Designing a minibinder against an AAA family ATPase

This site on an AAA family ATPase poses a problem of mixed chemistry. Aliphatic side chains lie among many charged ones, especially arginines, so a binder has to cover nonpolar surface while compensating any polar group that it removes from water. The starting design is a 68-residue minibinder with two helices joined by a long loop. The structures and binding effects described here are all computed predictions, and none has been measured.

Target sequence: MVERVGLAEATLLATSTRTPRLLIVAGTSGTGKSSTARRILLERDFTRCVSTDAIREVLRTTDPERSRPALHRSSFSQGGTGDAVLDWLETCDALEDGIRATVERARREGIDLLLEGVHVVPMDRLLQAWRRDGGVAVGVVLNVIDEAQHKAMLREREEVSWRRADRYIASLDRIRAIQDGLVDRAKVAGWPVIDVDRHDEVKRILHHMDLAWNALQA

Starting binder sequence: MSKKKKKKKLTKEELKEKIYSSLLAFYRGEGEDDVTDRENDIALQHGDIEDLVDIFLDLYEKKEKENE

In silico complex, binder last:
């Protein structure tokens, strides 16, 4: 029993030339997901970086008849239920196949993937297949504690489009409810929650990546 | 009767072009839609667009086989 980690497993590890990394950065509008992803790319050079917004655009163009209404509205728009969290989950469901295909393709190719967006529901199983293949997998949720700061971040981002800034601000209550829904799910899934208005989120994320790497070496 | 409404069989090349054009327009901000939320855009590398095209070609083909 003590010898389960035998020569065969050690041989497999010895023939691996690179340990692929999966990083998922989830968060609502105004939490700086894309900015965080760019800063991480400057530090760690991921092979592939994908936004869930890009995934949605592809899925939308392959759904010209709009058979999936949740593909064709924002995550914080009113959907089928009227509840902010449930309507957000409808958009996550609409993108699920595309997100899974993206993660599975990178896993099969053995390359690094940074995935960012609002349409990811924190789930441990999303990371499990990656870890079983011997890769590093980390998911995080970005959070803005202070509502006034969140509003300011939304406003700053939309300075070039006054109409869009008004739309986000008018939906602030729904955006914050979705953020709470993401945070609640992150706690259940064991994904770190990073308060970007209190900490250096890139430093915190890279620390978690290092921890996952060290655990793989043990 | 209506379950056989799969007459829009794009060729692989047509689908590739449609996906590529959609992603290119997205990253140029030309396809932006008021009904969708959008965080900050990540600057895409040329290779990222081609990789996404390949991923979604495989997904579309897989879904077509499931519906046959």
């Amino acid at each position: 029993m003590v010898e389960r980690v035998g020569l065969a497993e050690a041989t497999l590890l010895a023939t691996s030339t690179r340990t692929p990394r999966l990083l998922i950065v989830a968060g609502t509008s105004g939490t700086g997901k894309s900015s965080t992803a760019r800063r991480i790319l400057l530090e760690r050079d991921f092979t592939r970086c994908v936004s869930t917004d890009a995934i949605r655009e592809v899925l939308r163009t392959t759904d010209p008849e709009r058979s999936r209404p949740a593909l064709h509205r924002s995550s914080f728009s009113q959907g089928g239920t009227g509840d902010a969290v449930l309507d957000w989950l409808e958009t996550c469901d609409a993108l699920e196949d595309g997100i899974r295909a993206t993660v599975e393709r990178a896993r099969r190719e053995g390359i690094d993937l940074l995935l960012e967006g609002v349409h990811v529901v924190p789930m441990d199983r999303l990371l499990q297949a990656w870890r079983r293949d011997g890769g590093v997998a980390v998911g995080v949720v970005l959070n803005v504690i202070d509502e006034a700061q969140h509003k300011a971040m939304l406003r700053e981002r939309e300075e070039v489009s006054w109409r869009r800034a008004d739309r986000y601000i008018a939906s602030l209550d729904r955006i914050r409810a979705i953020q709470d829904g993401l945070v609640d799910r992150a706690k259940v899934a064991g994904w770190p929650v990073i308060d970007v208005d209190r900490h250096d989120e890139v430093k915190r994320i890279l620390h978690h990546m290092d921890l996952a790497w060290n655990a793989l070496q043990a | 009767m209506s379950k056989k409404k799969k007459k829009k069989k794009l060729t692989k090349e047509e689908l590739k072009e449609k996906i590529y054009s959609s992603l290119l327009a997205f990253y140029r901000g030309e396809g932006e839609d008021d009904v969708t939320d959008r965080e900050n855009d990540i600057a895409l590398q040329h290779g990222d667009i081609e990789d996404l095209v390949d991923i979604f070609l495989d997904l579309y083909e897989k879904k077509e086989k499931e519906n046959e």

Each mutant is made from, and compared with, the best design so far, called the parent. Replacements are always in the binder.

1. Replacing K with R at position 18 and F with K at position 56 is predicted to be deleterious. In the parent, F56 of the second helix rests against target I55, V58, L59 and G98, while K18 of the first hydrogen-bonds to the backbone of target T61. The mutant cannot be placed reliably, so its contacts are unknown. A charge facing the nonpolar patch is the likelier cause, although the replacements are not separated. The starting design remains the parent.

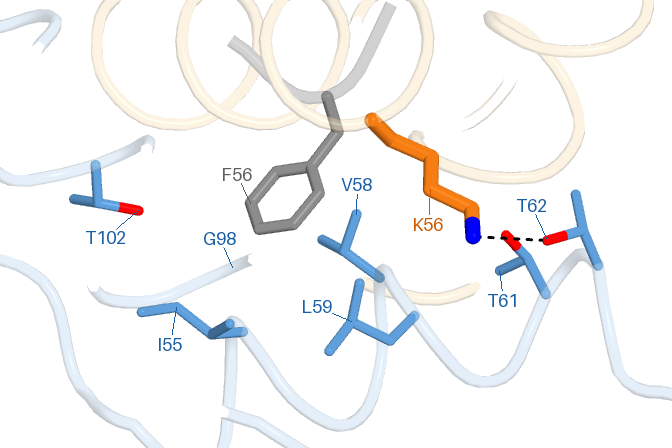
F to K at position 56, with the old side chain in gray, the new one in orange, and target I55, V58, L59 and G98 among the residues in blue. Here and below, any dashes link polar atoms that lie close in one sampled model; the discussion ignores those that don't recur across predictions.

2. With L to M at position 23 and E to S at position 39, predicted affinity is essentially unchanged. Methionine covers target A54 and V58 as leucine does. In the loop, serine gives up the glutamate's salt bridges to target K33 and R157 and hydrogen-bonds to target S34. New loop contacts with target R56, R164 and R167 may offset the loss. Neither replacement is kept.

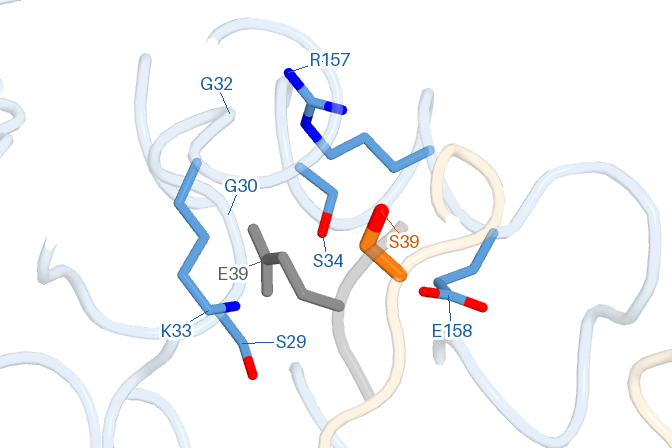
E to S at position 39, beside target K33, S34 and R157.

3. The combination of A to D at position 43 and K to R at position 63 is predicted to be neutral. Position 43 has little contact with the target in either form. Arginine preserves the salt bridge to target D97 but lies near the like charge of target R68, which suggests that it offers nothing over lysine. The parent stands.

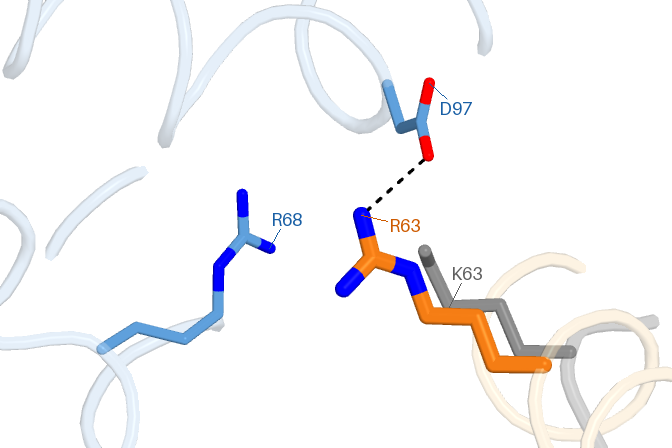
K to R at position 63, with target R68 and D97.

4. Changing L to I at position 15 and L to K at position 44 gives an equivalent predicted binder, which is not retained. The leucines only graze target T62 and C49, respectively, and their successors engage no more firmly. The binder shifts, bringing its T36 against target R157 while losing contacts with target A54, T61 and S74. Both replaced positions appear peripheral.

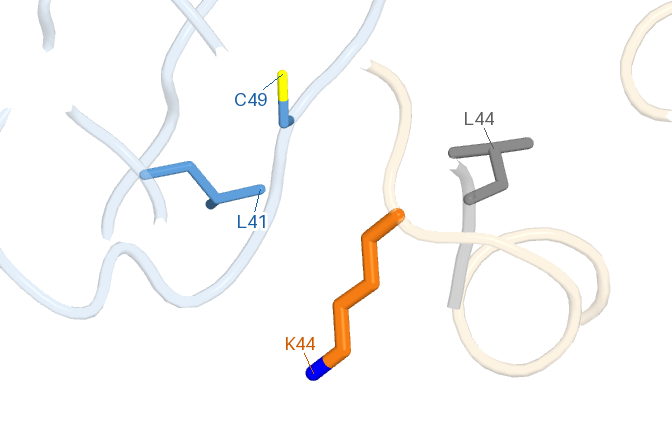
L to K at position 44, with target L41 and C49.

5. The mutant with Y to F at position 27 and I to M at position 55 is about as likely to bind as the parent, by the model. Phenylalanine loses the tyrosine's contact with target A54, and methionine keeps target T102 and R105 but leaves R48 and A101. Binder I42 and H46 meanwhile settle against target R38 and L41, perhaps in compensation. The parent is unchanged.

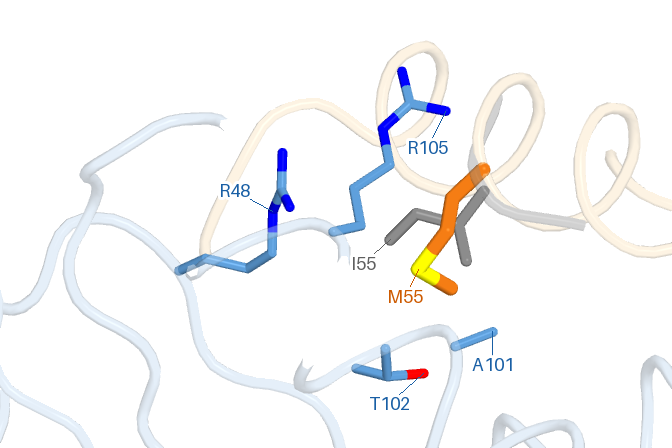
I to M at position 55, near target R48, A101, T102 and R105.

6. Replacements of K to H at position 8 and K to R at position 18 are together predicted to be neutral, and are set aside. Histidine gains a hydrogen bond to target E65. Arginine still touches target T61 without bonding to its backbone, and binder E39 loses its salt bridge to target K33. The tolerance of arginine here points to lysine at position 56 as the fault in mutant 1.

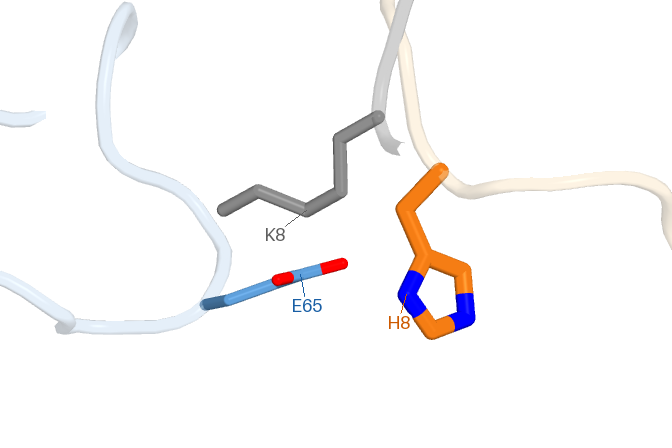
K to H at position 8 beside target E65, with the old binder superimposed on the new pose.

7. Taking D to N at position 48 and F to L at position 56 leaves predicted affinity about level. Position 48 makes no firm contact before or after. Leucine retains target I55 and V58 but no longer reaches target L59 or G98, and in the shifted pose the loop loses contacts with target S74, S75 and F76. An aromatic ring thus seems dispensable at position 56. The parent stays.

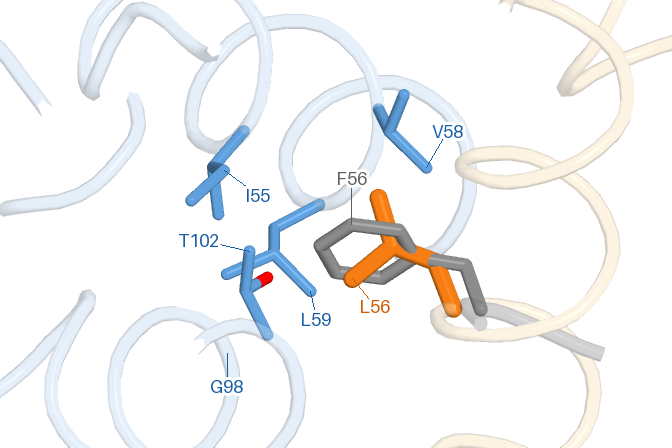
F to L at position 56, with target I55, V58, L59 and G98.

8. For E to R at position 39 with F to M at position 56, the predicted effect is neutral, and neither is carried forward. The charge reversal removes the salt bridges to target K33 and R157, leaving arginine against target V160. Methionine covers target I55, V58 and G98, consistent with a general need for nonpolar character there. As in mutant 2, new backbone hydrogen bonds to target R56 and R167 may make up for the lost ion pairs.

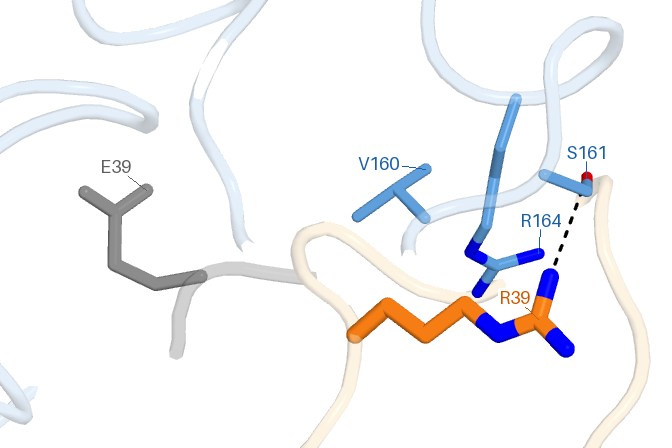
E to R at position 39 near target V160, S161 and R164, with the old binder overlaid on the new pose.

9. Together, T to I at position 36, D to E at position 37, R to Y at position 38 and I to V at position 55 give a far better predicted binder. Where threonine meets only target R56, isoleucine also lies against R60, H72 and R73, and its backbone hydrogen-bonds to target S74 and R167. The longer glutamate adds a salt bridge to target R56 and hydrogen bonds to target S29 and the S75 backbone, though it remains near the like charge of target D53. Tyrosine leans on target R163, which replaces R157 as a partner for its backbone, and valine keeps target T102 and R105 while losing R48 and A101. A closer loop fit probably explains the gain, but no single replacement can be credited. This mutant becomes the parent.

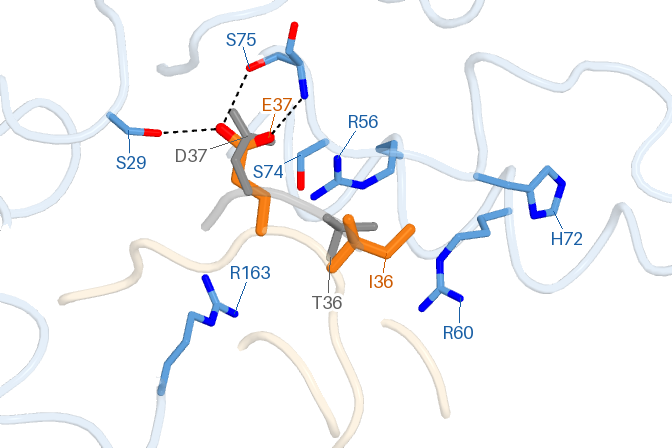
D to E at position 37 and T to I at position 36, among target S29, R56, R60, H72, S74 and S75.

10. With D to E at position 33 and L to I at position 59, predicted affinity is lower. Position 33 goes from no stable contact to brushing target R167. Isoleucine keeps target A101 but exchanges D97 for G98, while binder Y27 loses target S51 and A54, and binder I36 loses target R60. Branching close to the backbone may suit the helix less well, but the contacts offer no clear explanation. Mutant 9 remains the parent.

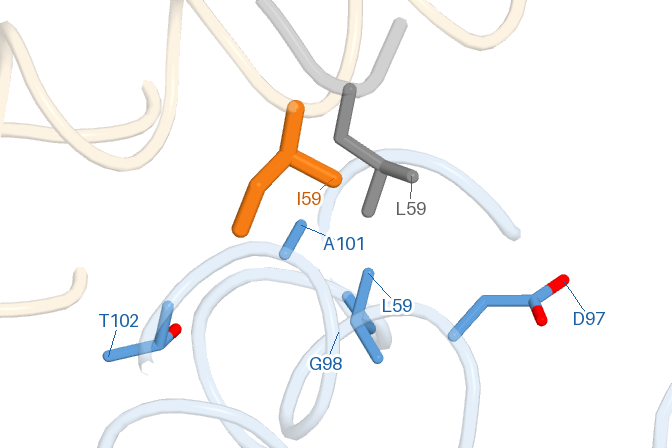
L to I at position 59, facing target D97, G98 and A101.

11. Combining E to T at position 37, E to H at position 39, I to E at position 42 and K to Y at position 63 is predicted to be deleterious. Threonine lacks the glutamate's network with target S29, R56 and S75, and histidine loses target G30, K33 and R157. At position 42, glutamate forfeits the isoleucine's packing against target A37, R38 and L41. Tyrosine holds target D97 by a hydrogen bond in place of a salt bridge. The pose shifts, and a loss of loop anchoring is plausible, though the blame cannot be apportioned. All four are discarded.

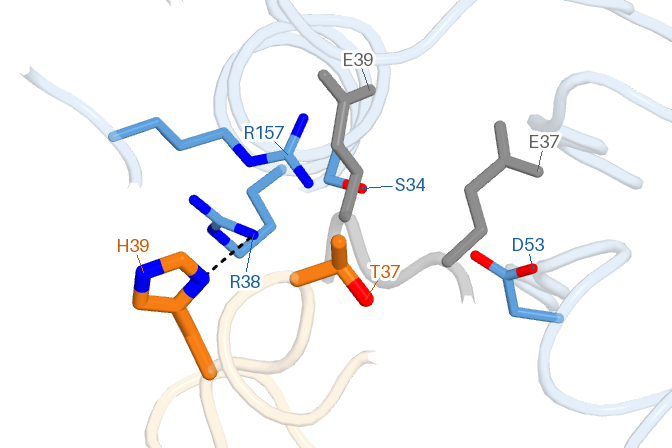
E to T at position 37 and E to H at position 39 near target S34, R38, D53 and R157, with the old binder superimposed on the new pose.

12. The mutant with I to L at position 19 and S to Y at position 22 is far less likely to bind, by the model, and is dropped. Both parent residues touch target V58, and the serine hydrogen-bonds to target T61. No dependable arrangement emerges for the mutant. One reasonable inference is that tyrosine is too large for a position where the first helix runs close to the target.

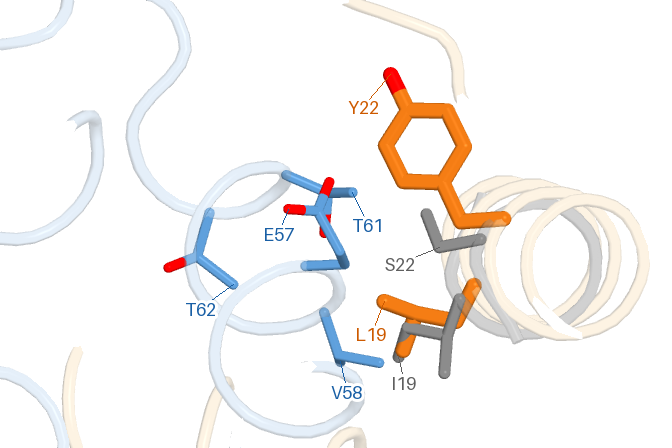
S to Y at position 22 and I to L at position 19, with target E57, V58, T61 and T62.

13. Changing L to V at position 44, Q to T at position 45, D to E at position 51 and F to L at position 56 is predicted to be neutral. Neither new loop residue holds the target. Glutamate forms a salt bridge with target R48, which aspartate scarcely reaches, but nearby target E109 may cancel the benefit. Leucine again covers target I55 and V58, here with G98. Mutant 9 is still the parent.

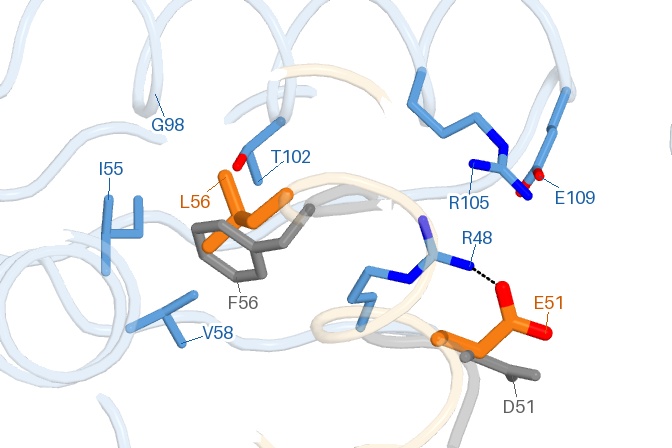
F to L at position 56 and D to E at position 51, with target R48, I55, V58, G98 and E109.

14. Replacements of I to M at position 19 and D to F at position 51 are together predicted to be beneficial. Methionine keeps the contact with target V58. Phenylalanine turns a marginal approach to target R48 into broad packing against R48, V50, T102, R105, A106 and I111. Arginines offer methylene groups and flat faces as well as charge, so this patch can accommodate an aromatic ring. The ring is the probable source of the gain, although it is not tested alone. Both replacements pass into the new parent.

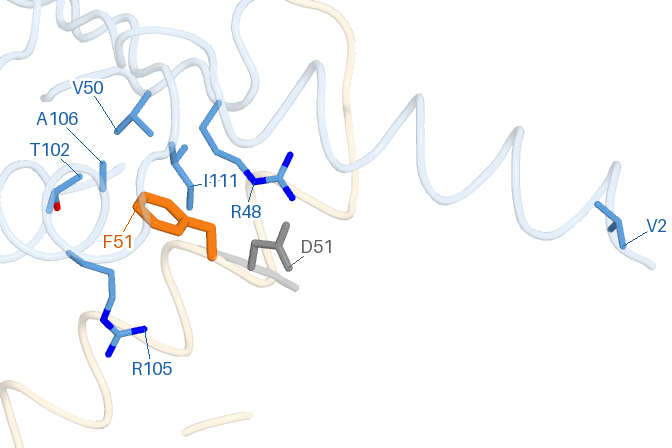
D to F at position 51, among target R48, V50, T102, R105, A106 and I111.

15. With S to A at position 22 and V to T at position 35, predicted affinity is higher. Alanine, like serine in this parent, only skims target E57 and T61, and may help by favoring a helix. Threonine exchanges the valine's contacts with target R56, R60, H72 and R73 for backbone hydrogen bonds to target S74 and R167. The loop's charges also find different partners: binder E32 pairs with target R164 and binder D33 with target R66, while binder E37 loses its salt bridge to target R56. The two effects cannot be separated, and both replacements are carried forward.

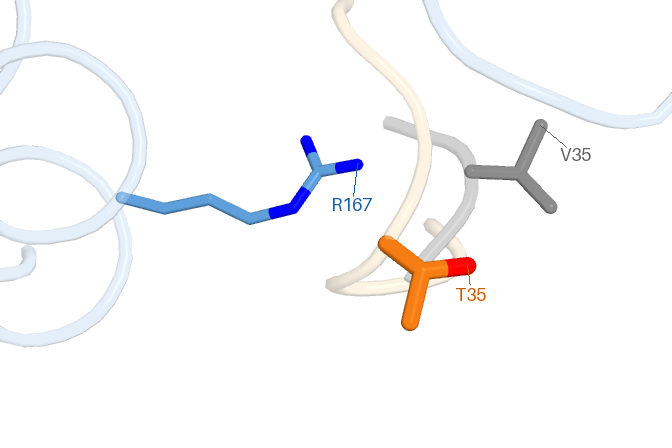
V to T at position 35 beside target R167, with the old binder overlaid on the new pose.

16. Taking I to W at position 42 and D to Q at position 48 gives a far poorer predicted binder. Isoleucine nestles among target A37, R38, L41 and C49, whereas tryptophan finds no lasting contact, perhaps because it is too bulky. Glutamine stays against target R48 but loses the aspartate's hydrogen bond to the backbone of target C49. Loop bonds to target S29, R66 and S74 also disappear, suggesting that the disturbance spreads. Neither replacement is kept.

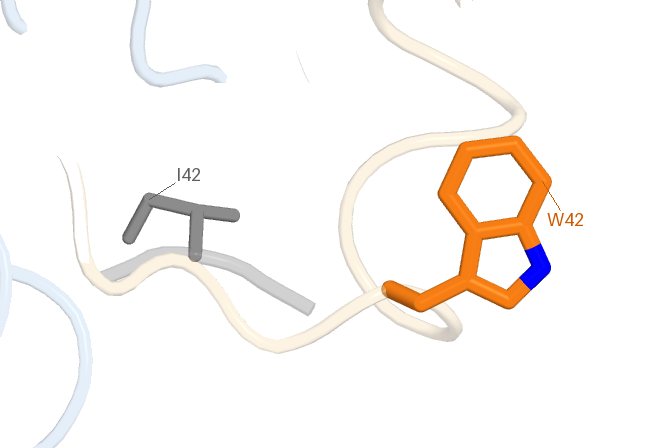
I to W at position 42, with the old binder superimposed on the new pose and no target residue near enough to show.

The best design overall is mutant 15, which carries the replacements of mutants 9 and 14 along with its own. It is a far better predicted binder than the starting design, and its interface is modelled with confidence.

Final binder sequence: MSKKKKKKKLTKEELKEKMYSALLAFYRGEGEDDTIEYENDIALQHGDIEFLVDVFLDLYEKKEKENE

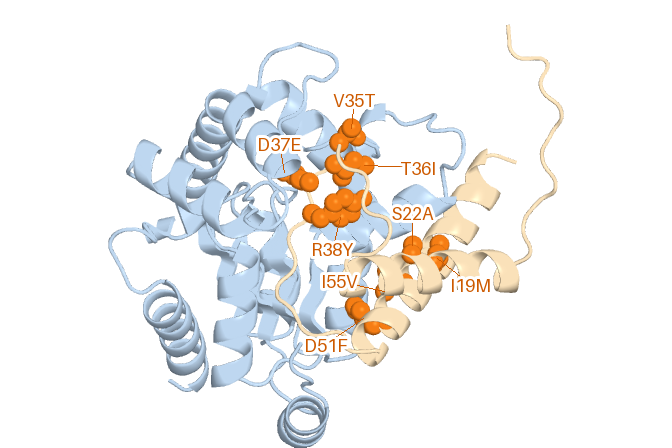
The whole final complex, with the target in pale blue, the binder in pale orange and the side chains that differ from the start as orange spheres.

Against this target, the predictions favor nonpolar helical faces combined with a closely fitted, acidic loop. On the second helix, they favor phenylalanine at position 51, between target R48 and R105, and a hydrophobic residue at position 56 against target I55 and V58, where F, L and M all serve. Binder V55 and L59 extend that face, and binder K63 pairs with target D97. On the first helix, M19, L23 and F26 cover the surface around target A54 and V58, with a small residue at position 22.

In the loop, the favored combination is T35 with its backbone hydrogen bonds, an aliphatic I36 against target R56, H72 and R73, an E37 that reaches target S29 and S75, and an aromatic Y38 over target E57. Binder I42 supplies a medium-sized hydrophobic contact beside target L41. The salt bridges of binder E39 appear replaceable, at least in the starting design. The choices to avoid, each inferred from a mutant with several replacements, are lysine at position 56, a large ring at position 22, a short uncharged residue at position 37, and an acid or a very bulky side chain at position 42.